Mutations at the interface between a nanobody and GrpE

A glutamate on a strand of Actinoalloteichus GrpE, the target, is cradled by the CDR2 loop of the starting nanobody, the binder. All structures and effects described here are computational predictions, evaluated at the interface, and none is measured.

Target sequence: MNCEKEPVNAVFEGTSAGFEPSNHVVGSHADPPAAETAAGAAMDAVLLEQALRERRELIRLCLYALDRARSAGVAERLEEGLASVGVAASRPDGQPFDPTHHEAGGVVTAPQPELAGTVAETEVVGFADRGTALRPPVVIVYSKAADR

Starting binder sequence: QVQLVESGGGLVQAGGSLRLSCAVSGRTFSIRFTGWFRQAPGKEREFVAGISRRGKIKYVADSAKGRFTISRDNAKNSVYLQMDSLKPEDTALYYCAAIDRRGKYDSTNPSDYDYWGQGTQVTVSS

Folding the sequences together gives this model.
């Protein structure tokens, strides 16, 4: 199931020759010396960490814009884009309130007793990045009627 | 800061209809609930109807059930109260109000509302 997909022709700007240097020897020989491999790996780790930091900052900006979007279409497109890079929305409307994963922002009296303890509305959509919580959903919870 | 401006009040005959509008401006993304209250001379201000920010929660007071409908248009930052089958007892100054505080709130309690409009008069003649 491990399909290694390399961008066939996209890596180098001006991919002029349009061909990858053909090497008829499997696993191109010429492993670099151990010191150069270690230096390359160290630089790759630095660049990866920078990219991940920048990615998190961009995600924060997308969430800011999504929270303020007045158009359902704009909000939908932001949510779709976030999902495509592993940032998944959580909108637990109608589900039992779970204080370990939901933040209660408000409480309203349930119109029917069986709704007590469930999420009436998600005010702020929650998000997780590849399973790591970025923020819980902020919800309004149904409560019992206040008689007794 | 949030500002609320009501419109659509007026004089109408019993059995008639009016549609009140509440235009919300300022930092509207913080508003959690918007309600309509009314106050007749010599009476306490009373809850009429309210709607949550996403519109999934709607309340209408018993005195208005079946006659009044609340709705919202988020693209216009407006909340509407459609009042049908109006009665002389509906004569009052109608206020739009909004909640932006976190935590528990009672949507029918005027003390829990953070912002208020100046009101629009509705007069229903017999």
């Amino acid at each position: 199931m491990n399909c290694e997909k390399e961008p066939v022709n996209a890596v180098f700007e001006g991919t002029s020759a349009g061909f990858e240097p053909s090497n008829h020897v499997v696993g191109s020989h010429a492993d670099p010396p151990a010191a150069e491999t270690a230096a390359g790996a160290a630089m790759d780790a630095v660049l990866l960490e920078q990219a991940l930091r920048e990615r998190r900052e961009l995600i924060r900006l997308c969430l800011y814009a999504l929270d303020r979007a007045r158009s359902a279409g704009v909000a939908e497109r932001l949510e779709e884009g976030l999902a495509s890079v592993g940032v998944a929305a959580s909108r637990p409307d109608g589900q039992p309130f779970d204080p370990t994963h939901h933040e209660a922002g408000g409480v309203v009296t349930a119109p029917q007793p069986e709704l007590a303890g469930t999420v009436a509305e998600t005010e702020v959509v929650g998000f997780a990045d590849r399973g790591t919580a970025l923020r819980p959903p902020v919800v309004i919870v149904y409560s019992k009627a206040a008689d007794r | 800061q949030v500002q609320l401006v009501e419109s659509g009040g007026g004089l109408v005959q019993a059995g008639g209809s009016l549609r009140l509008s509440c235009a919300v401006s300022g930092r509207t993304f913080s508003i959690r609930f918007t309600g309509w209250f009314r106050q007749a001379p010599g009476k306490e201000r009373e809850f009429v109807a309210g709607i949550s920010r996403r519109g999934k929660i709607k309340y209408v007071a018993d005195s208005a059930k079946g006659r009044f409908t609340i709705s919202r248009d988020n693209a216009k930052n407006s909340v509407y109260l459609q009042m049908d089958s109006l009665k002389p007892e509906d004569t009052a100054l109608y206020y739009c109000a909004a909640i932006d505080r976190r935590g528990k709130y009672d949507s029918t309690n005027p003390s829990d509302y953070d912002y208020w409009g100046q009101g629009t008069q509705v007069t229903v003649s017999s």

Numbering is sequential along each chain and follows no antibody scheme. The glutamate is target E121, which hydrogen bonds with binder S52 and the backbone of binder R53 through K56. Binder I57 rests against target V108, A120, E121 and I140, while CDR3 lies along target G105 through V108.

The first variant carries S107A, at a binder CDR3 serine with no lasting target contact. The mutation is predicted to be neutral, and the starting design remains the baseline. Alanine makes no steady contact either, suggesting that the hydroxyl contributes little in this pose.

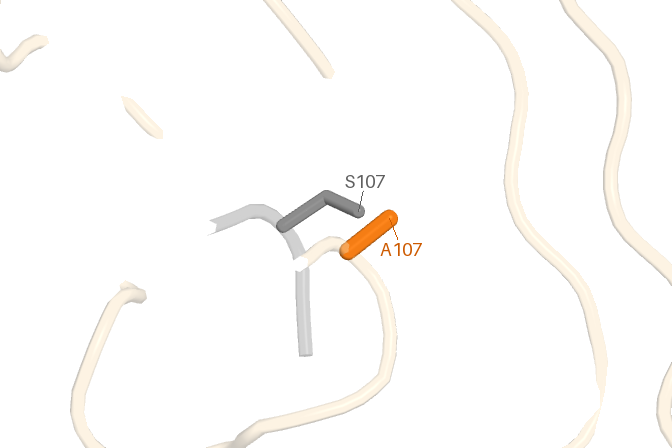
Binder S107A is shown with the old side chain in gray and the new one in orange, with no target residue (blue in other close-ups) near enough to draw. The close-ups each come from a single predicted structure, whose polar contacts are dashed; the text goes by what most predictions agree on, which may be fewer bonds.

K104F replaces a binder CDR3 lysine that leans on target V107. Predicted affinity rises, and this variant becomes the baseline. The phenylalanine covers target A104, G105, G106 and V107, probably because glycines leave the backbone open to a flat ring. The pose shifts: binder F33 meets target V108, and binder Y105 gains a backbone hydrogen bond with target G105 and contact with target I140. Binder F29 leaves target R68, and binder R54 and G55 lose backbone bonds to target E121.

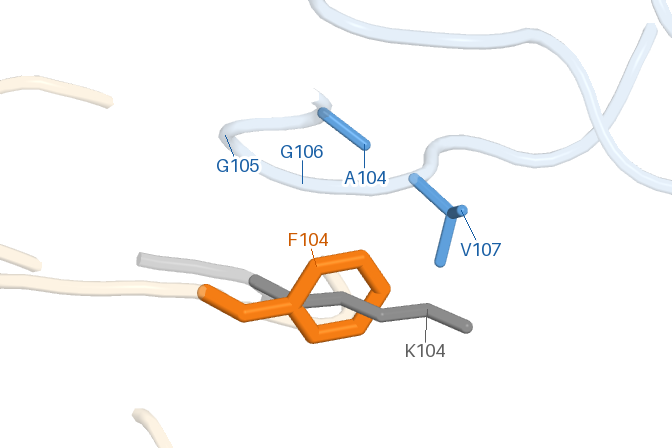
Binder K104F is shown with target A104, G105, G106 and V107, the old binder overlaid on the new pose.

In CDR2, K56N changes a binder lysine that forms a salt bridge with target D93 and also contacts target E121. The variant comes out behind in the prediction and is dropped. Asparagine adds a hydrogen bond to target E121, but this apparently cannot repay the lost charge pairing. Binder F104 also loses contact with target G105.

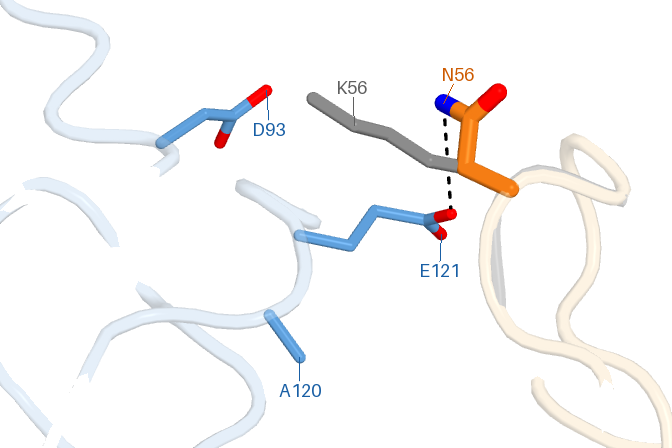
Binder K56N is shown with target D93, A120 and E121.

Y105S alters a binder CDR3 tyrosine that lies against target G106 and I140 and shares backbone hydrogen bonds with target G105 and V107. The mutation is predicted to be strongly deleterious and is not kept. No reliable pose emerges, suggesting that the large side chain helps hold the two backbones together.

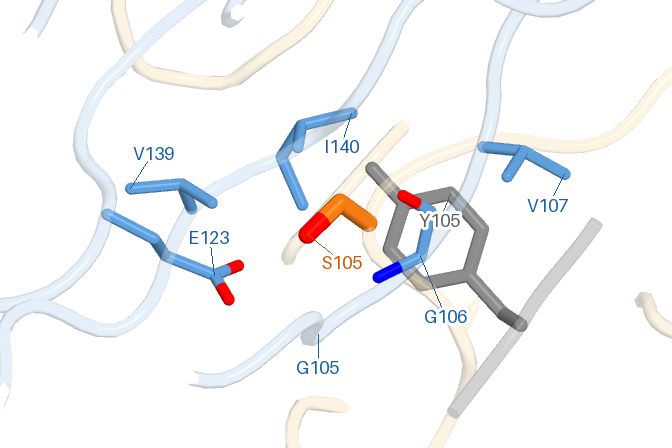
Binder Y105S is overlaid on the earlier pose, with target G105, G106, V107, E123, V139 and I140.

Binder T108, further along CDR3, only grazes target T109. With T108I, predicted affinity falls sharply, so the baseline stands. The binder can no longer be placed with confidence. So faint an original contact hardly explains this, though the position may need a polar group.

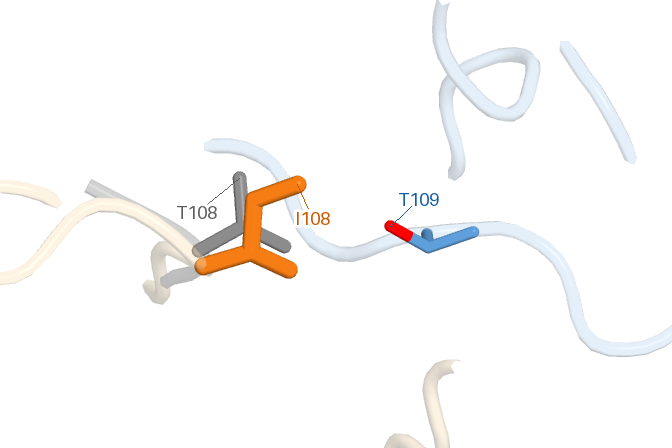
Binder T108I is overlaid on the earlier pose beside target T109.

S107I returns to binder S107, whose backbone hydrogen bonds with that of target V107 in the current baseline. It is predicted to be harmful and is set aside. Isoleucine holds no steady contact, and the pose moves. New hydrogen bonds form in CDR2, but binder F33 and I57 both leave target V108. Since alanine is tolerated in the starting design, branched bulk is the likely difficulty.

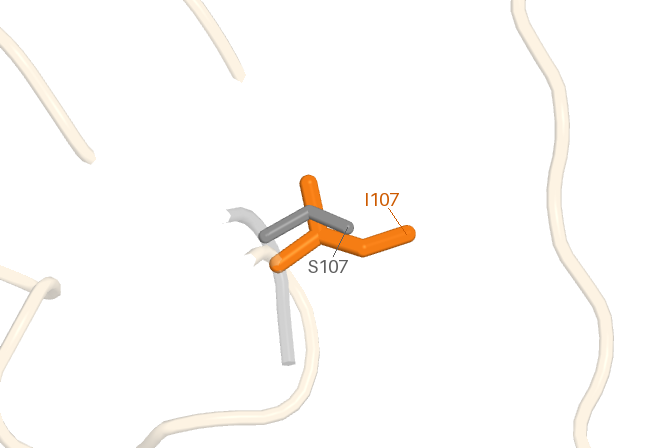
Binder S107I is shown with the old binder overlaid on the new pose and no target residue near enough to draw.

F104L puts leucine in place of the binder ring that spans target A104 through V107. This is predicted to destabilize the complex severely, and phenylalanine stays. The variant has no dependable pose, which suggests that hydrophobicity without a flat aromatic face is insufficient here.

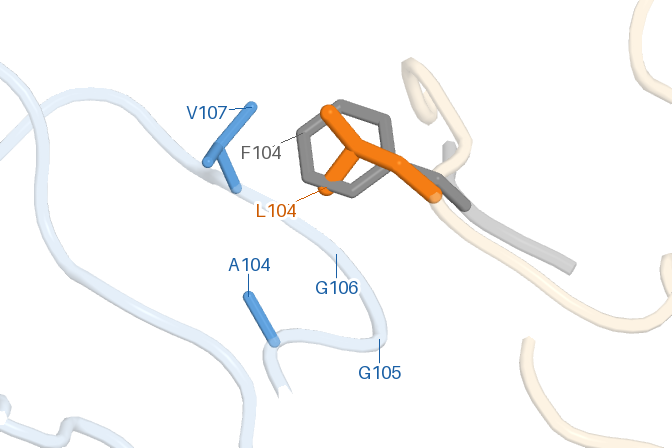
Binder F104L is shown with target A104, G105, G106 and V107.

F104E exchanges the same ring, lying over the same target stretch, for an acidic side chain. Predicted affinity falls, and the baseline is unchanged. Like the original lysine, glutamate touches only target V107. The pose shifts, restoring backbone bonds from binder R54 and G55 to target E121 but taking binder F33 and I57 off target V108. The ring's broader coverage again seems to matter, although the contacts do not explain why leucine fares worse than glutamate.

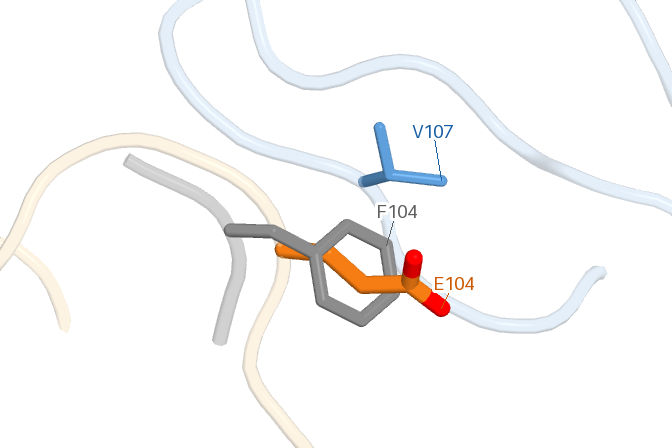
Binder F104E is shown with target V107, the old binder overlaid on the new pose.

K58L replaces a binder CDR2 lysine that has no persistent contact with the target. The mutation is predicted to be beneficial and joins K104F in the baseline. Leucine does not engage the target either, so the contacts leave this gain unexplained.

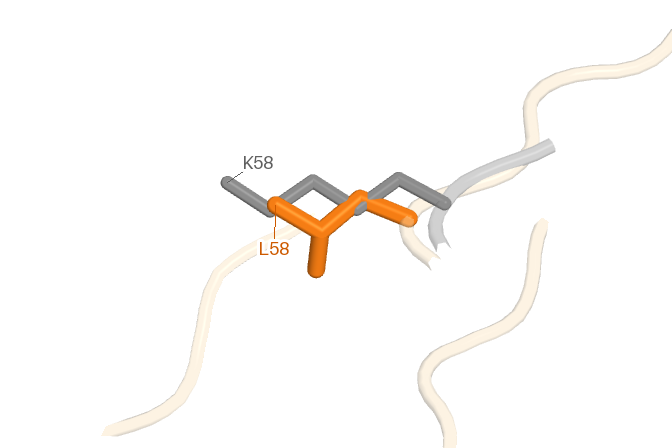
Binder K58L is shown with no target residue near enough to draw.

In CDR1, R32K changes a binder arginine that forms a salt bridge with target E123 and a hydrogen bond to the backbone of target G105. The variant comes out far behind in the prediction and is discarded. Its pose is uncertain despite the conserved charge. Arginine's broad guanidinium group can probably reach both partners in a way that lysine's amine cannot.

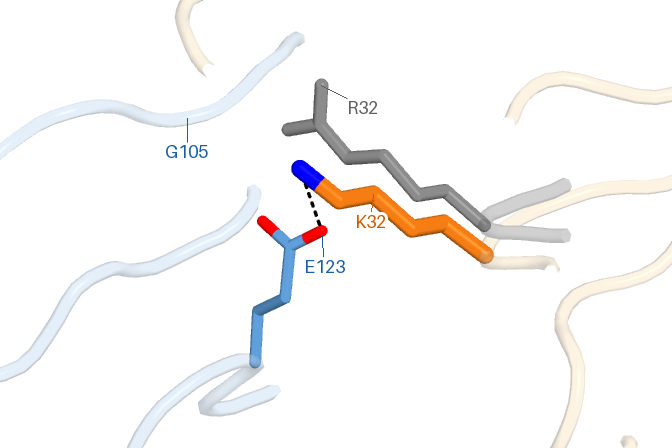
Binder R32K is shown with target G105 and E123.

T108N places asparagine where the binder threonine brushes target T109. It is predicted to stabilize the complex and is carried into the baseline. Asparagine hydrogen bonds with target T109 and R148 and rests against the latter, while binder D106 gains a salt bridge to that arginine. An amide can both donate and accept hydrogen bonds, which plausibly suits this polar patch better than the shorter threonine or nonpolar isoleucine.

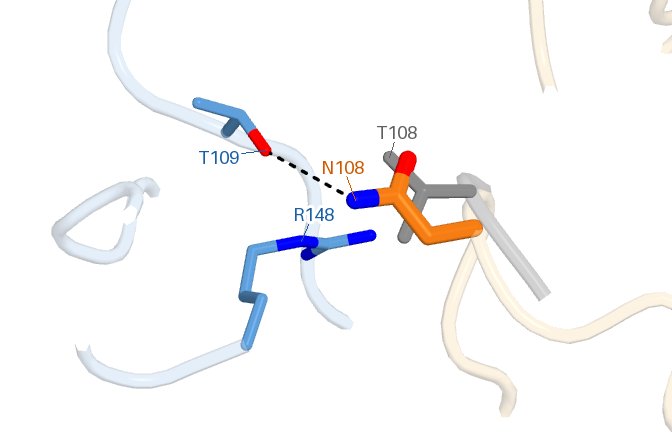
Binder T108N is shown with target T109 and R148.

I57Y enlarges the binder CDR2 residue nestled among target V108, A120, E121 and I140. The change is predicted to be deleterious, so isoleucine is retained. Tyrosine contacts target V108, T109 and Y142 and makes hydrogen bonds with target T109 and E121. However, it gives up target A120 and I140, and binder Y105 also loses target I140. The ring seems too long for the spot that isoleucine fills.

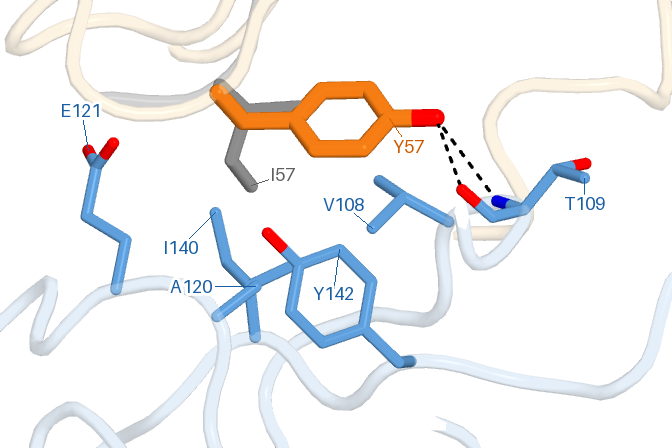
Binder I57Y is shown with target V108, T109, A120, E121, I140 and Y142.

Y105L substitutes leucine for the binder tyrosine that sits against target G106 and I140. Predicted affinity falls steeply, and the mutation is rejected. Leucine keeps the backbone bond to target V107 but not to target G105, and touches target V108 in place of the tyrosine's partners. Target R148 loses its salt bridge with binder D106 and its packing with binder N108. Together with the serine result, this points to a need for tyrosine's reach and shape.

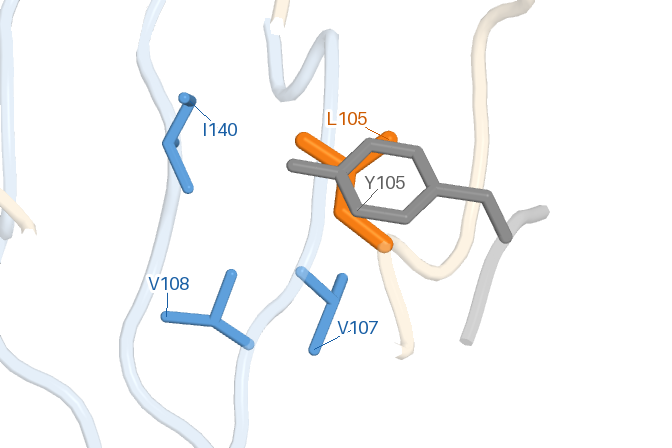
Binder Y105L is shown with target V107, V108 and I140, the old binder overlaid on the new pose.

S52W introduces tryptophan at the binder CDR2 serine that hydrogen bonds with target E121. It is predicted to be very harmful, and the baseline holds. Tryptophan presses against target V108, E121 and I140, but the serine's bond is gone. Binder R54 loses its hold on target E121, and binder F33 leaves target V108. The indole probably crowds the loop around the glutamate.

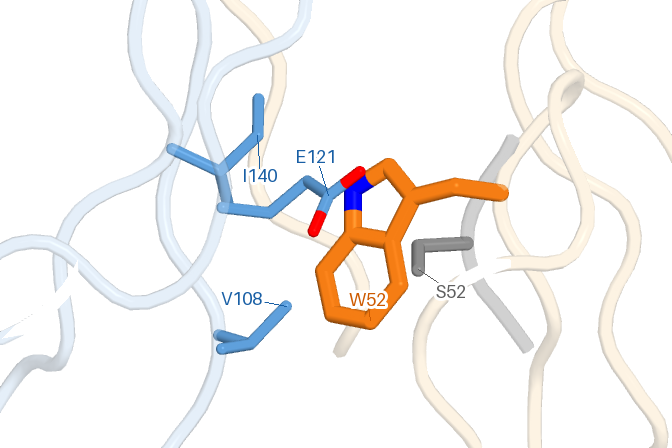
Binder S52W is shown with target V108, E121 and I140.

G103V adds a side chain to a binder CDR3 glycine in marginal contact with target G105. In the prediction, this variant comes out far behind and is not adopted. Valine forms a backbone hydrogen bond with target V107 in a shifted pose. Despite other new contacts, binder F33 and I57 lose target V108, and binder K56 loses its salt bridge to target D93. Glycine may permit a loop shape that valine cannot take.

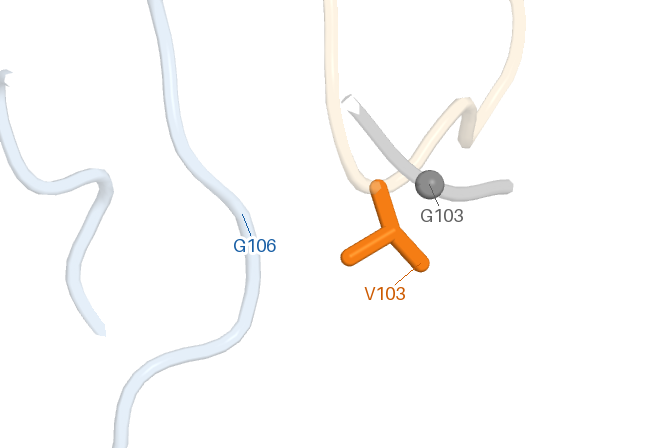
Binder G103V is shown with target G106, the old binder overlaid on the new pose.

The best design overall is K58L/K104F/T108N, which has a confidently modelled interface and comes out far ahead of the start in the prediction.

Final binder sequence: QVQLVESGGGLVQAGGSLRLSCAVSGRTFSIRFTGWFRQAPGKEREFVAGISRRGKILYVADSAKGRFTISRDNAKNSVYLQMDSLKPEDTALYYCAAIDRRGFYDSNNPSDYDYWGQGTQVTVSS

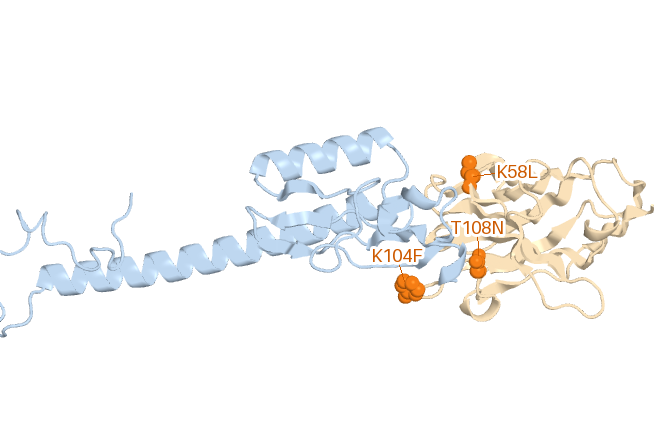
The whole final complex is shown with the target in pale blue, the binder in pale orange and the side chains that differ from the start as orange spheres.

The predictions favor a binder that lays aromatic rings along target A104 through V107, with phenylalanine at binder position 104 and tyrosine at 105, the latter also reaching target I140. In CDR2, they favor a small hydrogen-bonding S52 facing target E121 and a compact hydrophobic I57 against target V108, A120 and I140. Around this core, the preferred partners are polar: binder R32 for target E123 and G105, binder K56 for target D93, and binder N108 for target T109 and R148. Leucine is preferred to lysine at binder position 58, for no evident reason at the interface.

The predictions disfavor added bulk at binder positions 52, 57, 103 and 107, loss of the ring at 104 or 105, lysine at 32, loss of the charge at 56, and a nonpolar side chain at 108. New contacts are not expected to help when they displace the existing packing against target V108 and I140.